Nanobody edits on an HTH deoR-type domain-containing protein

Target, a bacterial HTH deoR-type domain-containing protein (possibly one domain of it): MPQSNSLKIDSRRNKILEILYRDGQVRVSQLSELLGATVVTIRNDLNELEKRGYLERVQGGAKQSSKNYHNLFFERCKQENESLKKGIAIATANLIKDGETIFINSGTTTYFTAIQLKQHRNLNIVTNSIYCAMELGDVPAFRVKLLGGDINNQYLFLYGHDCLEQLKRYRADKTILSVSGISCSKTGITTYHPEEAAMDRLMMERSKQTIVVADSTKFGHEGFYHVSQLDNIDMLVTNSNVDKQAAAELDNYGVEVVLC

Binder, the starting nanobody: QVQLQESGGGLVQAGGSLRLSCAKSGRKVKINTMGWFRQAPGKEREFVAAIYLLTGRTNYADSVKGRFTILRDKGMNTAYLQMNSLEPEDTAVYYCAAGGVDVDDYDEYKFWGQGTQVTVSS

Co-folded model of the target and the binder:
């Protein structure tokens, strides 16, 4: 929801925004009946909320503002293969030891992994993911650094020269990477974003061990930008229904495969 | 195991040049870095130069900056140290090293070569 200088919106208007977020669109007549307010009152509420930037008026109602598009995109990505990603997250968190320094990149699988890392104590986290930083930043025993730079507005990761310069000053015991594709060919791991590839490569360079987290749907896909060949990766955590031949081929590159 | 083999050492007059090579062989193991250290008689081993194999970033000790260049081949199996404008103070055994994260800390490196002698006469 967009923020205004007002710290409070009355309870009826807050309820309108809750329904709007849930349903994507609301009708004046529906809200009038549900909230027990007149059509005139509901129209005034919707007009005031539009004036403050919280919604967009349409004939007979309102819809979510197009300025909130990027938040809905990440939420849809979280839902794709969610149970696989959660299983991978649990298995990956079991590989981490209390007190370690961890680099975490951006992605929904790394996001679920960040949630599972809360089971540990005294982790030092360095990330370029706004979502991971939000999840981990209030854990009292953790020290979290969010690398600062330009923001990719669809995936909410930070990148660019300033991010890369900051990252050079850190080292980690382990890097946890989400990727767009994994190939058992010479292509290795890939991403759709060149800015992400540069950040990923530097995280790998500055850590002792690289762990890739990816569900089986990432196998055989090749993104537009290469991150690294497979022989630069120490471990892959993936779901157990991955092709067994593909898993065996990863061992030839020195990649330890963890099935969950 | 990874094995490192240095070559290219020898005797050279001050102002001359040498090129050291370090060939990596053996088991495929993740190697982030290759670097060079040197040890003069009676002195501790000191950092000379290193290269990160994935990114190509380089680091040099201040004493060799501008005179030495570290290079890697495309196969990432060989690192080279081009040493120009050599001085008698560069006389040392030069060691190839691999596997460090903080490249100027010799305790970080997992694998070491046997060393090659470089002698610079005045």
């Amino acid at each position: 929801m967009p923020q205004s200088n007002s710290l409070k919106i009355d309870s009826r208007r807050n309820k309108i925004l809750e329904i709007l977020y849930r349903d994507g669109q609301v009708r004046v007549s529906q809200l009038s009946e549900l909230l027990g307010a007149t059509v005139v009152t509901i129209r005034n509420d919707l007009n005031e909320l539009e004036k403050r930037g919280y919604l967009e008026r349409v004939q007979g109602g309102a819809k979510q503002s197009s300025k909130n598009y990027h938040n809905l995109f990440f939420e849809r990505c979280k839902q794709e293969n969610e149970s696989l990603k959660k299983g991978i997250a649990i298995a990956t968190a079991n590989l981490i030891k209390d007190g370690e320094t961890i680099f975490i990149n951006s992605g929904t699988t790394t996001y679920f992994t960040a949630i599972q890392l809360k089971q540990h104590r005294n982790l030092n986290i360095v990330t370029n993911s706004i979502y991971c930083a939000m999840e981990l930043g209030d854990v009292p025993a953790f020290r979290v650094k969010l690398l600062g730079g330009d923001i990719n507005n669809q995936y909410l990761f930070l990148y660019g020269h300033d991010c890369l310069e900051q990252l050079k000053r850190y080292r980690a015991d382990k890097t946890i990477l989400s990727v767009s594709g994994i190939s058992c060919s010479k292509t290795g791991i890939t991403t759709y974003h060149p800015e992400e590839a540069a950040m990923d490569r530097l995280m790998m360079e500055r850590s002792k061990q690289t762990i890739v987290v990816a569900d089986s749907t990432k196998f055989g896909h090749e993104g537009f930008y290469h991150v690294s060949q497979l022989d630069n990766i120490d471990m892959l955590v993936t779901n157990s229904n991955v092709d067994k031949q593909a898993a065996a081929e990863l061992d030839n590159y020195g990649v330890e495969v963890v099935l969950c | 195991q990874v094995q490192l083999q240095e070559s290219g050492g020898g005797l050279v007059q001050a102002g001359g040049s040498l090129r050291l090579s370090c060939a990596k062989s053996g088991r495929k193991v993740k190697i982030n870095t290759m670097g060079w250290f040197r040890q003069a008689p009676g002195k501790e081993r000191e950092f000379v130069a290193a290269i990160y194999l994935l990114t190509g970033r380089t680091n040099y000790a201040d004493s060799v900056k501008g005179r030495f260049t570290i290079l890697r081949d495309k196969g990432m199996n060989t690192a080279y140290l081009q040493m120009n404008s050599l001085e008698p103070e560069d006389t040392a055994v030069y060691y190839c090293a691999a596997g460090g994260v903080d490249v100027d800390d010799y305790d970080e490196y997992k694998f070491w070569g046997q060393g090659t002698q470089v002698t610079v006469s005045s």

Every structure and every outcome below is computed: a structure prediction model's interface score, not a laboratory assay, decides which variant ranks higher. Residues are numbered sequentially along each chain as shown.

Problem: The starting design is the first reference, meaning the best design so far. In its CDR2, T55 sits against the target's helix residue E205 and hydrogen-bonds to it. Evaluate T55K: better binder, worse binder, or equivalent?

Solution: Much worse binder, by prediction. The model finds no placement it trusts, so no new contacts can be read. Lysine's charge might seem to suit E205, but its long chain probably fits poorly where a small threonine sat. The reference is unchanged.

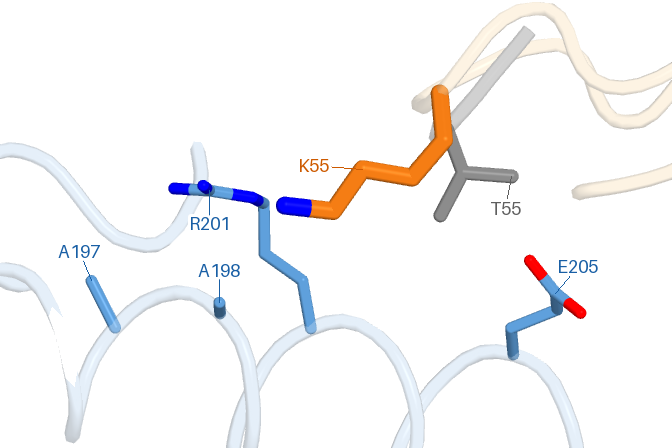
Close-up of T55K laid onto the earlier design's pose, with the old side chain gray, the new one orange and the target's A197, A198, R201 and E205 blue. In every panel, a dashed line is a polar contact in that particular model; a bond that most other predictions lack is treated as absent in the text.

Problem: L54, also in CDR2, lies against the target's R201, M204 and S228. Is predicted binding to the target preserved, improved, or reduced following L54I?

Solution: Improved, by prediction. I54 keeps R201 and M204 and exchanges S228 for N232. The two side chains are equally greasy and equal in size, so the gain probably comes from isoleucine's different branching, though the contacts alone don't prove it. I54 joins the reference.

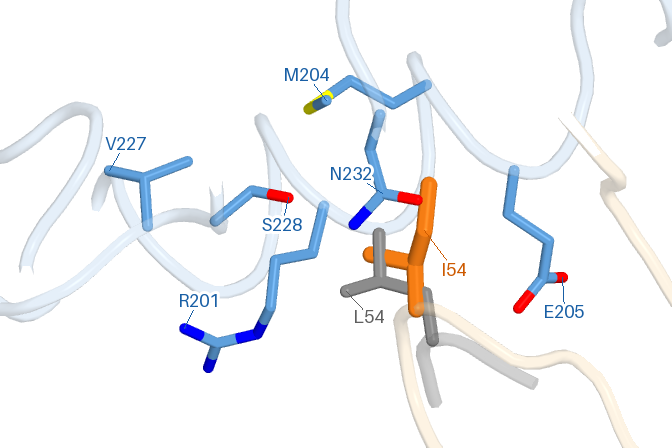
Close-up of L54I with the target's R201, M204, E205, V227, S228 and N232.

Problem: Y52 in CDR2 rests on the target's E205 and hydrogen-bonds to R206, the next residue along the same helix. Would the Y52H variant hurt the binder's predicted grip on the target?

Solution: Yes, it is predicted to weaken binding severely. The model offers no reliable pose, so the lost contacts can't be traced one by one. Histidine is also aromatic, but it is smaller and more polar, and may not replace tyrosine's broad ring. Y52 stays.

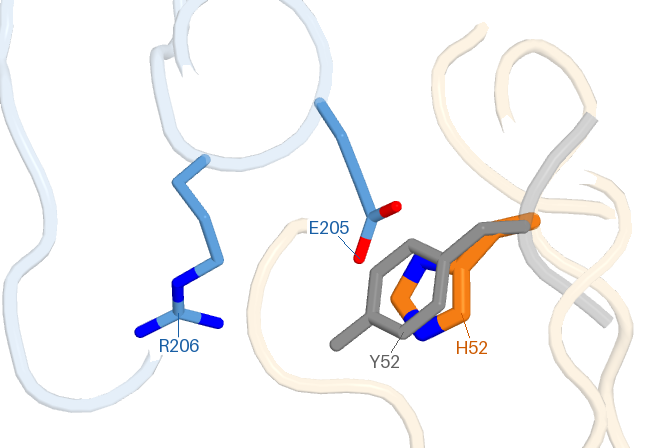
Close-up of Y52H with the target's E205 and R206.

Problem: Two CDR1 edits come together, N32H and T33A. The N32 side chain hydrogen-bonds to the backbone of the target's E205 and S207; T33 has no steady contact with the target. Assess whether the pair damages predicted binding.

Solution: It doesn't; predicted binding improves greatly. H32 keeps the bond to the S207 backbone and now also lies against E205 and K208, while the binder's R57 gains contact with the target's L202. Histidine's larger ring plausibly covers more surface. A33 still touches nothing, and its share of the gain is unknown. Both edits are carried forward.

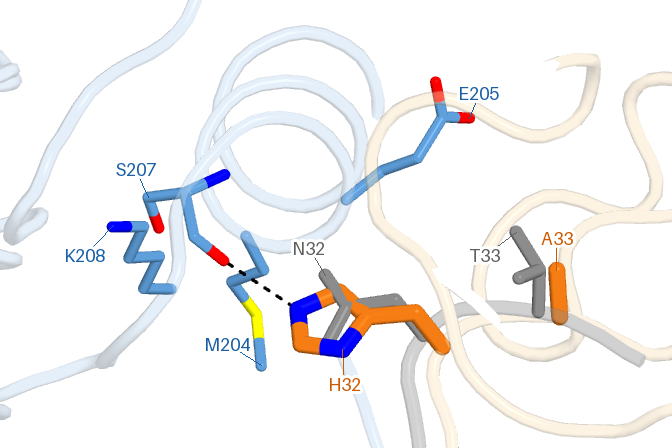
Close-up of N32H and T33A with the target's M204, E205, S207 and K208.

Problem: Two CDR2 edits are made at once, I54N and R57K. I54 touches the target's R201, M204 and N232. R57 forms a salt bridge with E205 and lies along K168 and L202, despite sharing K168's positive charge. Evaluate the pair: better binder, worse binder, or equivalent?

Solution: Much worse binder, by prediction. No dependable pose emerges. Asparagine brings a polar group to a greasy contact, and lysine offers less surface than arginine, so either edit could contribute; this variant can't divide the blame. The reference keeps I54 and R57.

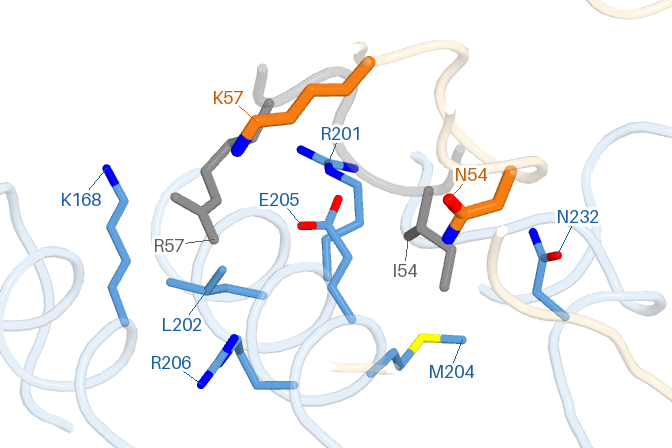
Close-up of I54N and R57K with the target's K168, R201, L202, M204, E205, R206 and N232.

Problem: Y52N and R57Y arrive together in CDR2. In the current reference Y52 touches the target's E205, and R57 holds its salt bridge to E205 beside K168 and L202. Is predicted binding preserved, improved, or reduced following this pair?

Solution: Strongly reduced, by prediction, again without a pose worth reading. The pair removes a large ring at 52 and a positive charge facing E205 at 57. Both losses are plausible causes, and they can't be separated here. Neither edit is kept.

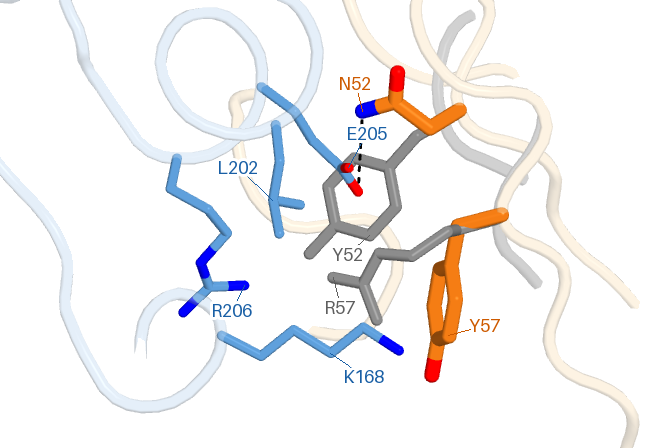
Close-up of Y52N and R57Y with the target's K168, L202, E205 and R206.

Problem: Y52 is now changed alone, to a flexible, greasy side chain, while the old tyrosine touches the target's E205. Would the Y52M variant hurt the binder's predicted grip?

Solution: Yes, it is predicted to weaken binding by a wide margin. M52 still touches E205, and the binder's K30 even gains a hydrogen bond to the backbone of N232. The listed contacts therefore don't explain the drop; the loss of tyrosine's aromatic ring is one possible reason. Y52 remains.

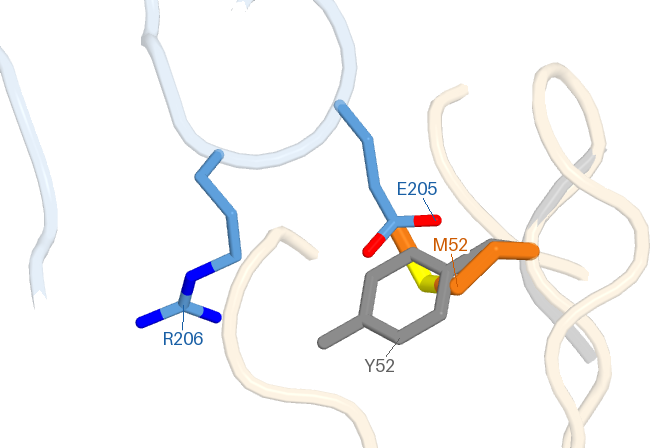
Close-up of Y52M with the target's E205 and R206.

Problem: In CDR3, V101 touches the target's R171 and R206, and its own backbone hydrogen-bonds to R206. Assess whether V101I damages predicted binding to the target.

Solution: It doesn't; predicted binding improves. I101 keeps all of those contacts and adds S207 and K208, in the loop that follows the helix. One extra carbon probably lets the side chain cover slightly more of the target. I101 enters the reference.

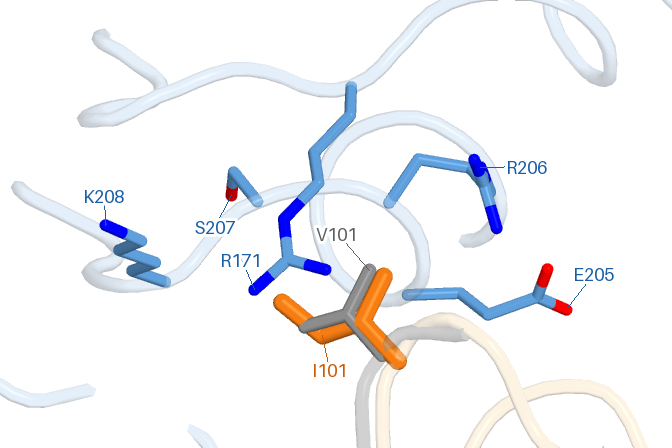
Close-up of V101I with the target's R171, E205, R206, S207 and K208.

Problem: K30T in CDR1 is paired with Y52K in CDR2. K30 forms a salt bridge with the target's D234 and also touches N232; Y52 touches E205. Evaluate the pair: better binder, worse binder, or equivalent?

Solution: Much worse binder, by prediction. T30 still reaches D234 through a hydrogen bond, but the salt bridge and the N232 contact are gone. K52 touches E205 yet sits near R206, a like charge that may repel it. The two effects can't be told apart. The reference stands.

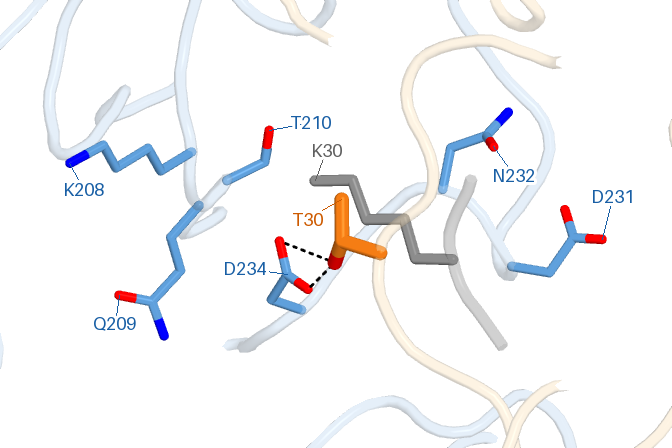
Close-up of K30T with the target's K208, Q209, T210, D231, N232 and D234.

Problem: H32N, which restores the starting residue in CDR1, comes with Y52K. H32 touches the target's E205 and K208 and bonds to the S207 backbone; Y52 touches E205. Is predicted binding preserved, improved, or reduced?

Solution: Strongly reduced, by prediction. N32 keeps only the S207 bond. K52 gains a salt bridge with E205 but again lies near R206, and K30 picks up hydrogen bonds to T210 and to the backbones of M204 and S207. These new polar links evidently don't compensate, perhaps because ring surface is lost at both positions. Neither edit is kept.

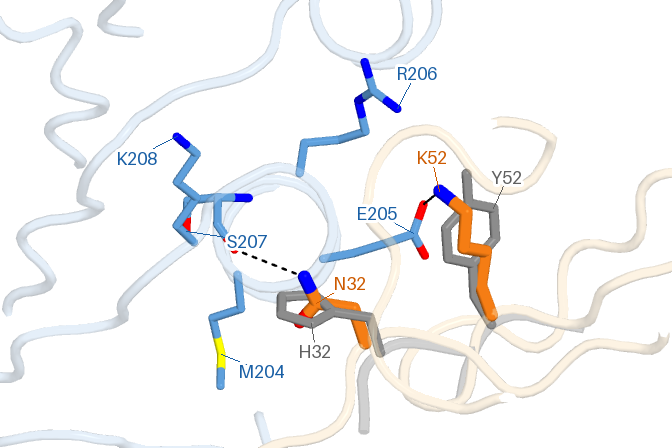
Close-up of H32N and Y52K with the target's M204, E205, R206, S207 and K208.

Problem: R57K is now tried alone. R57 bridges to the target's E205 and lies along K168 and L202. Would this variant hurt the binder's predicted grip?

Solution: Yes, it is predicted to weaken binding severely. The charge is the same, but K57 loses the E205 salt bridge and the contacts with K168 and L202, leaving only its like charge near K168. Lysine's smaller head group probably can't do arginine's double job. This edit is harmful even by itself, so R57 stays.

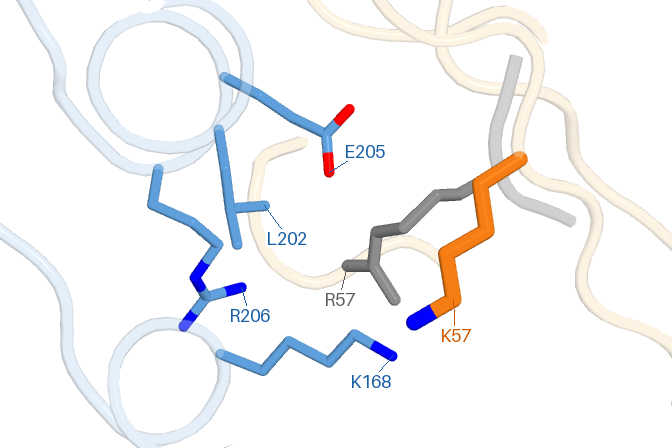
Close-up of R57K with the target's K168, L202, E205 and R206.

Problem: Y52M returns, this time in a reference that carries I101. Y52 still touches the target's E205. Assess whether the edit damages predicted binding.

Solution: It does; predicted binding suffers, though less drastically than before. M52 again touches E205, so the contact list doesn't account for the loss. The missing aromatic ring remains a reasonable suspect. Y52 is retained.

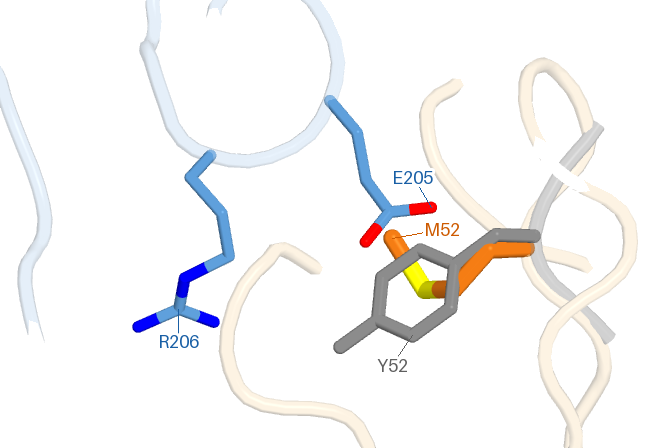
Close-up of Y52M, in the reference carrying I101, with the target's E205 and R206.

Problem: H32P in CDR1 joins I54Y in CDR2. H32 touches the target's E205 and K208 and bonds to the S207 backbone; I54 touches R201, M204 and N232. Evaluate the pair: better binder, worse binder, or equivalent?

Solution: Much worse binder, by prediction. P32 has no steady contact with the target. Y54 turns to D231, hydrogen-bonding to its side chain and backbone, and keeps N232 but loses R201 and M204; T55 loses R201 too. Proline can't supply histidine's side-chain hydrogen bond, and tyrosine may be too bulky for isoleucine's place. The shares are unresolved, and both edits are dropped.

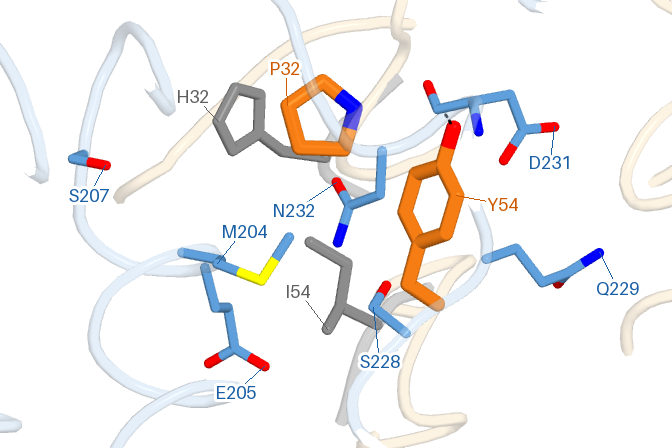
Close-up of H32P and I54Y with the target's M204, E205, S207, S228, Q229, D231 and N232.

Problem: E108, in CDR3, forms a salt bridge with the target's loop residue R171. Is predicted binding preserved, improved, or reduced following E108P?

Solution: Strongly reduced, by prediction. P108 has no steady contact, and I101 loses its touch on R171 as well. K30 gains a hydrogen bond to the N232 backbone, which doesn't make up for it. Replacing an acid with an uncharged residue leaves R171 without one of its partners, the likely cause. E108 stays.

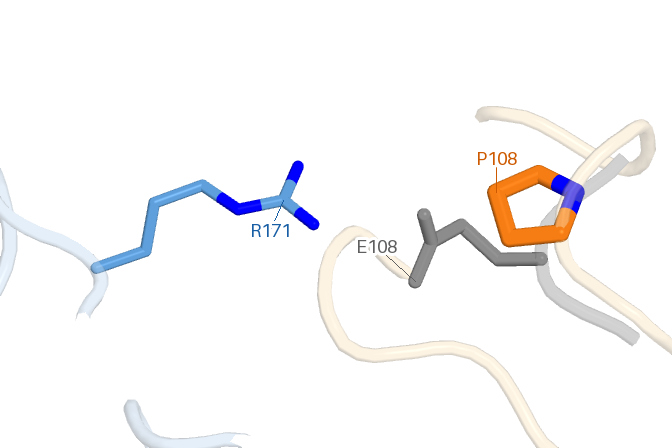
Close-up of E108P with the target's R171.

Problem: Y52 touches the target's E205, and leucine is offered in its place. Would the Y52L variant hurt the binder's predicted grip?

Solution: Yes, it is predicted to weaken binding, by a plain margin. L52 still touches E205, so contacts alone don't explain the result. Like methionine, leucine is greasy but lacks an aromatic ring. The reference is unchanged.

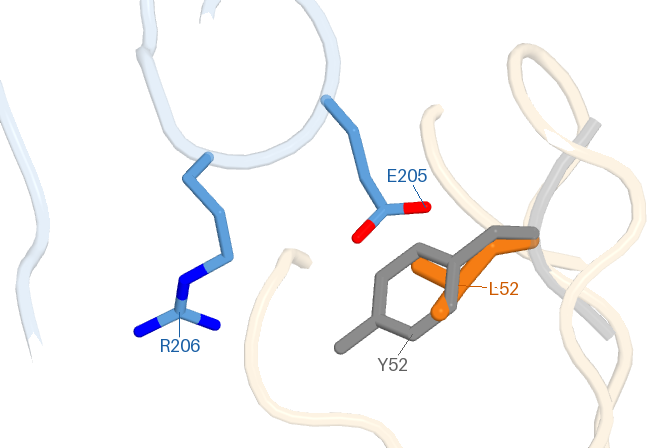
Close-up of Y52L with the target's E205 and R206.

Problem: I54 lies against the target's R201, M204 and N232. Assess whether I54S damages predicted binding.

Solution: It does; predicted binding suffers badly. S54 grazes N232 and nothing else, and the binder's K28 loses its contact with D231. Serine is small and polar, so it probably leaves the greasy contact with M204 unfilled. I54 stays.

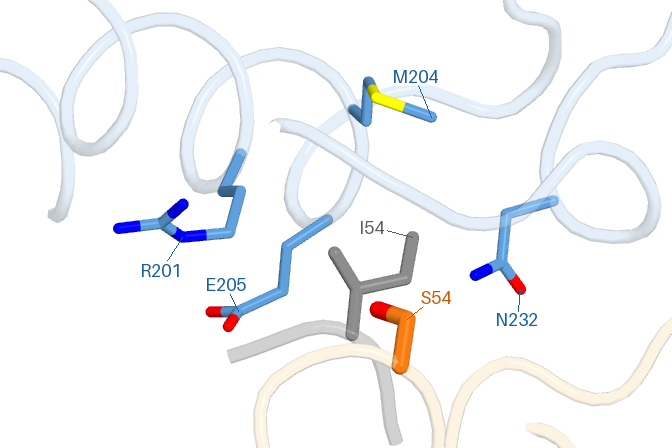
Close-up of I54S with the target's R201, M204, E205 and N232.

The overall best is therefore the reference carrying N32H, T33A, L54I and V101I, predicted to be far better than the starting design.

Final design: QVQLQESGGGLVQAGGSLRLSCAKSGRKVKIHAMGWFRQAPGKEREFVAAIYLITGRTNYADSVKGRFTILRDKGMNTAYLQMNSLEPEDTAVYYCAAGGIDVDDYDEYKFWGQGTQVTVSS

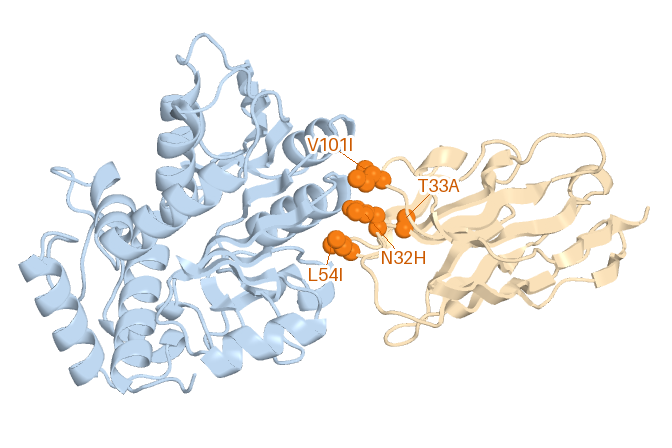
The whole final complex, with the target pale blue, the binder pale orange and the side chains that differ from the start shown as orange spheres.

What do the predictions favor against this target? At its center is the helix carrying R201, M204, E205 and R206. Tyrosine is favored at 52: every replacement tried ranks lower, and methionine and leucine do so alone while still touching E205. Arginine is favored at 57, where even lysine fails. Position 54 favors a branched, greasy side chain, isoleucine over leucine; serine fails alone, while asparagine and tyrosine fail only in company. Threonine at 55 should not become lysine.

Around that center, isoleucine at 101 is favored over valine, and an acid at 108 meets R171. D102 also bridges to R171 and R206, but is untested. Histidine at 32 looks favorable, though it was always changed alongside another residue. Lysine at 30 suits D234, with the same doubt.

Avoid polar side chains at 54, loss of the acid at 108, and trading tyrosine at 52 for a positive charge near R206, though that last warning rests on paired edits.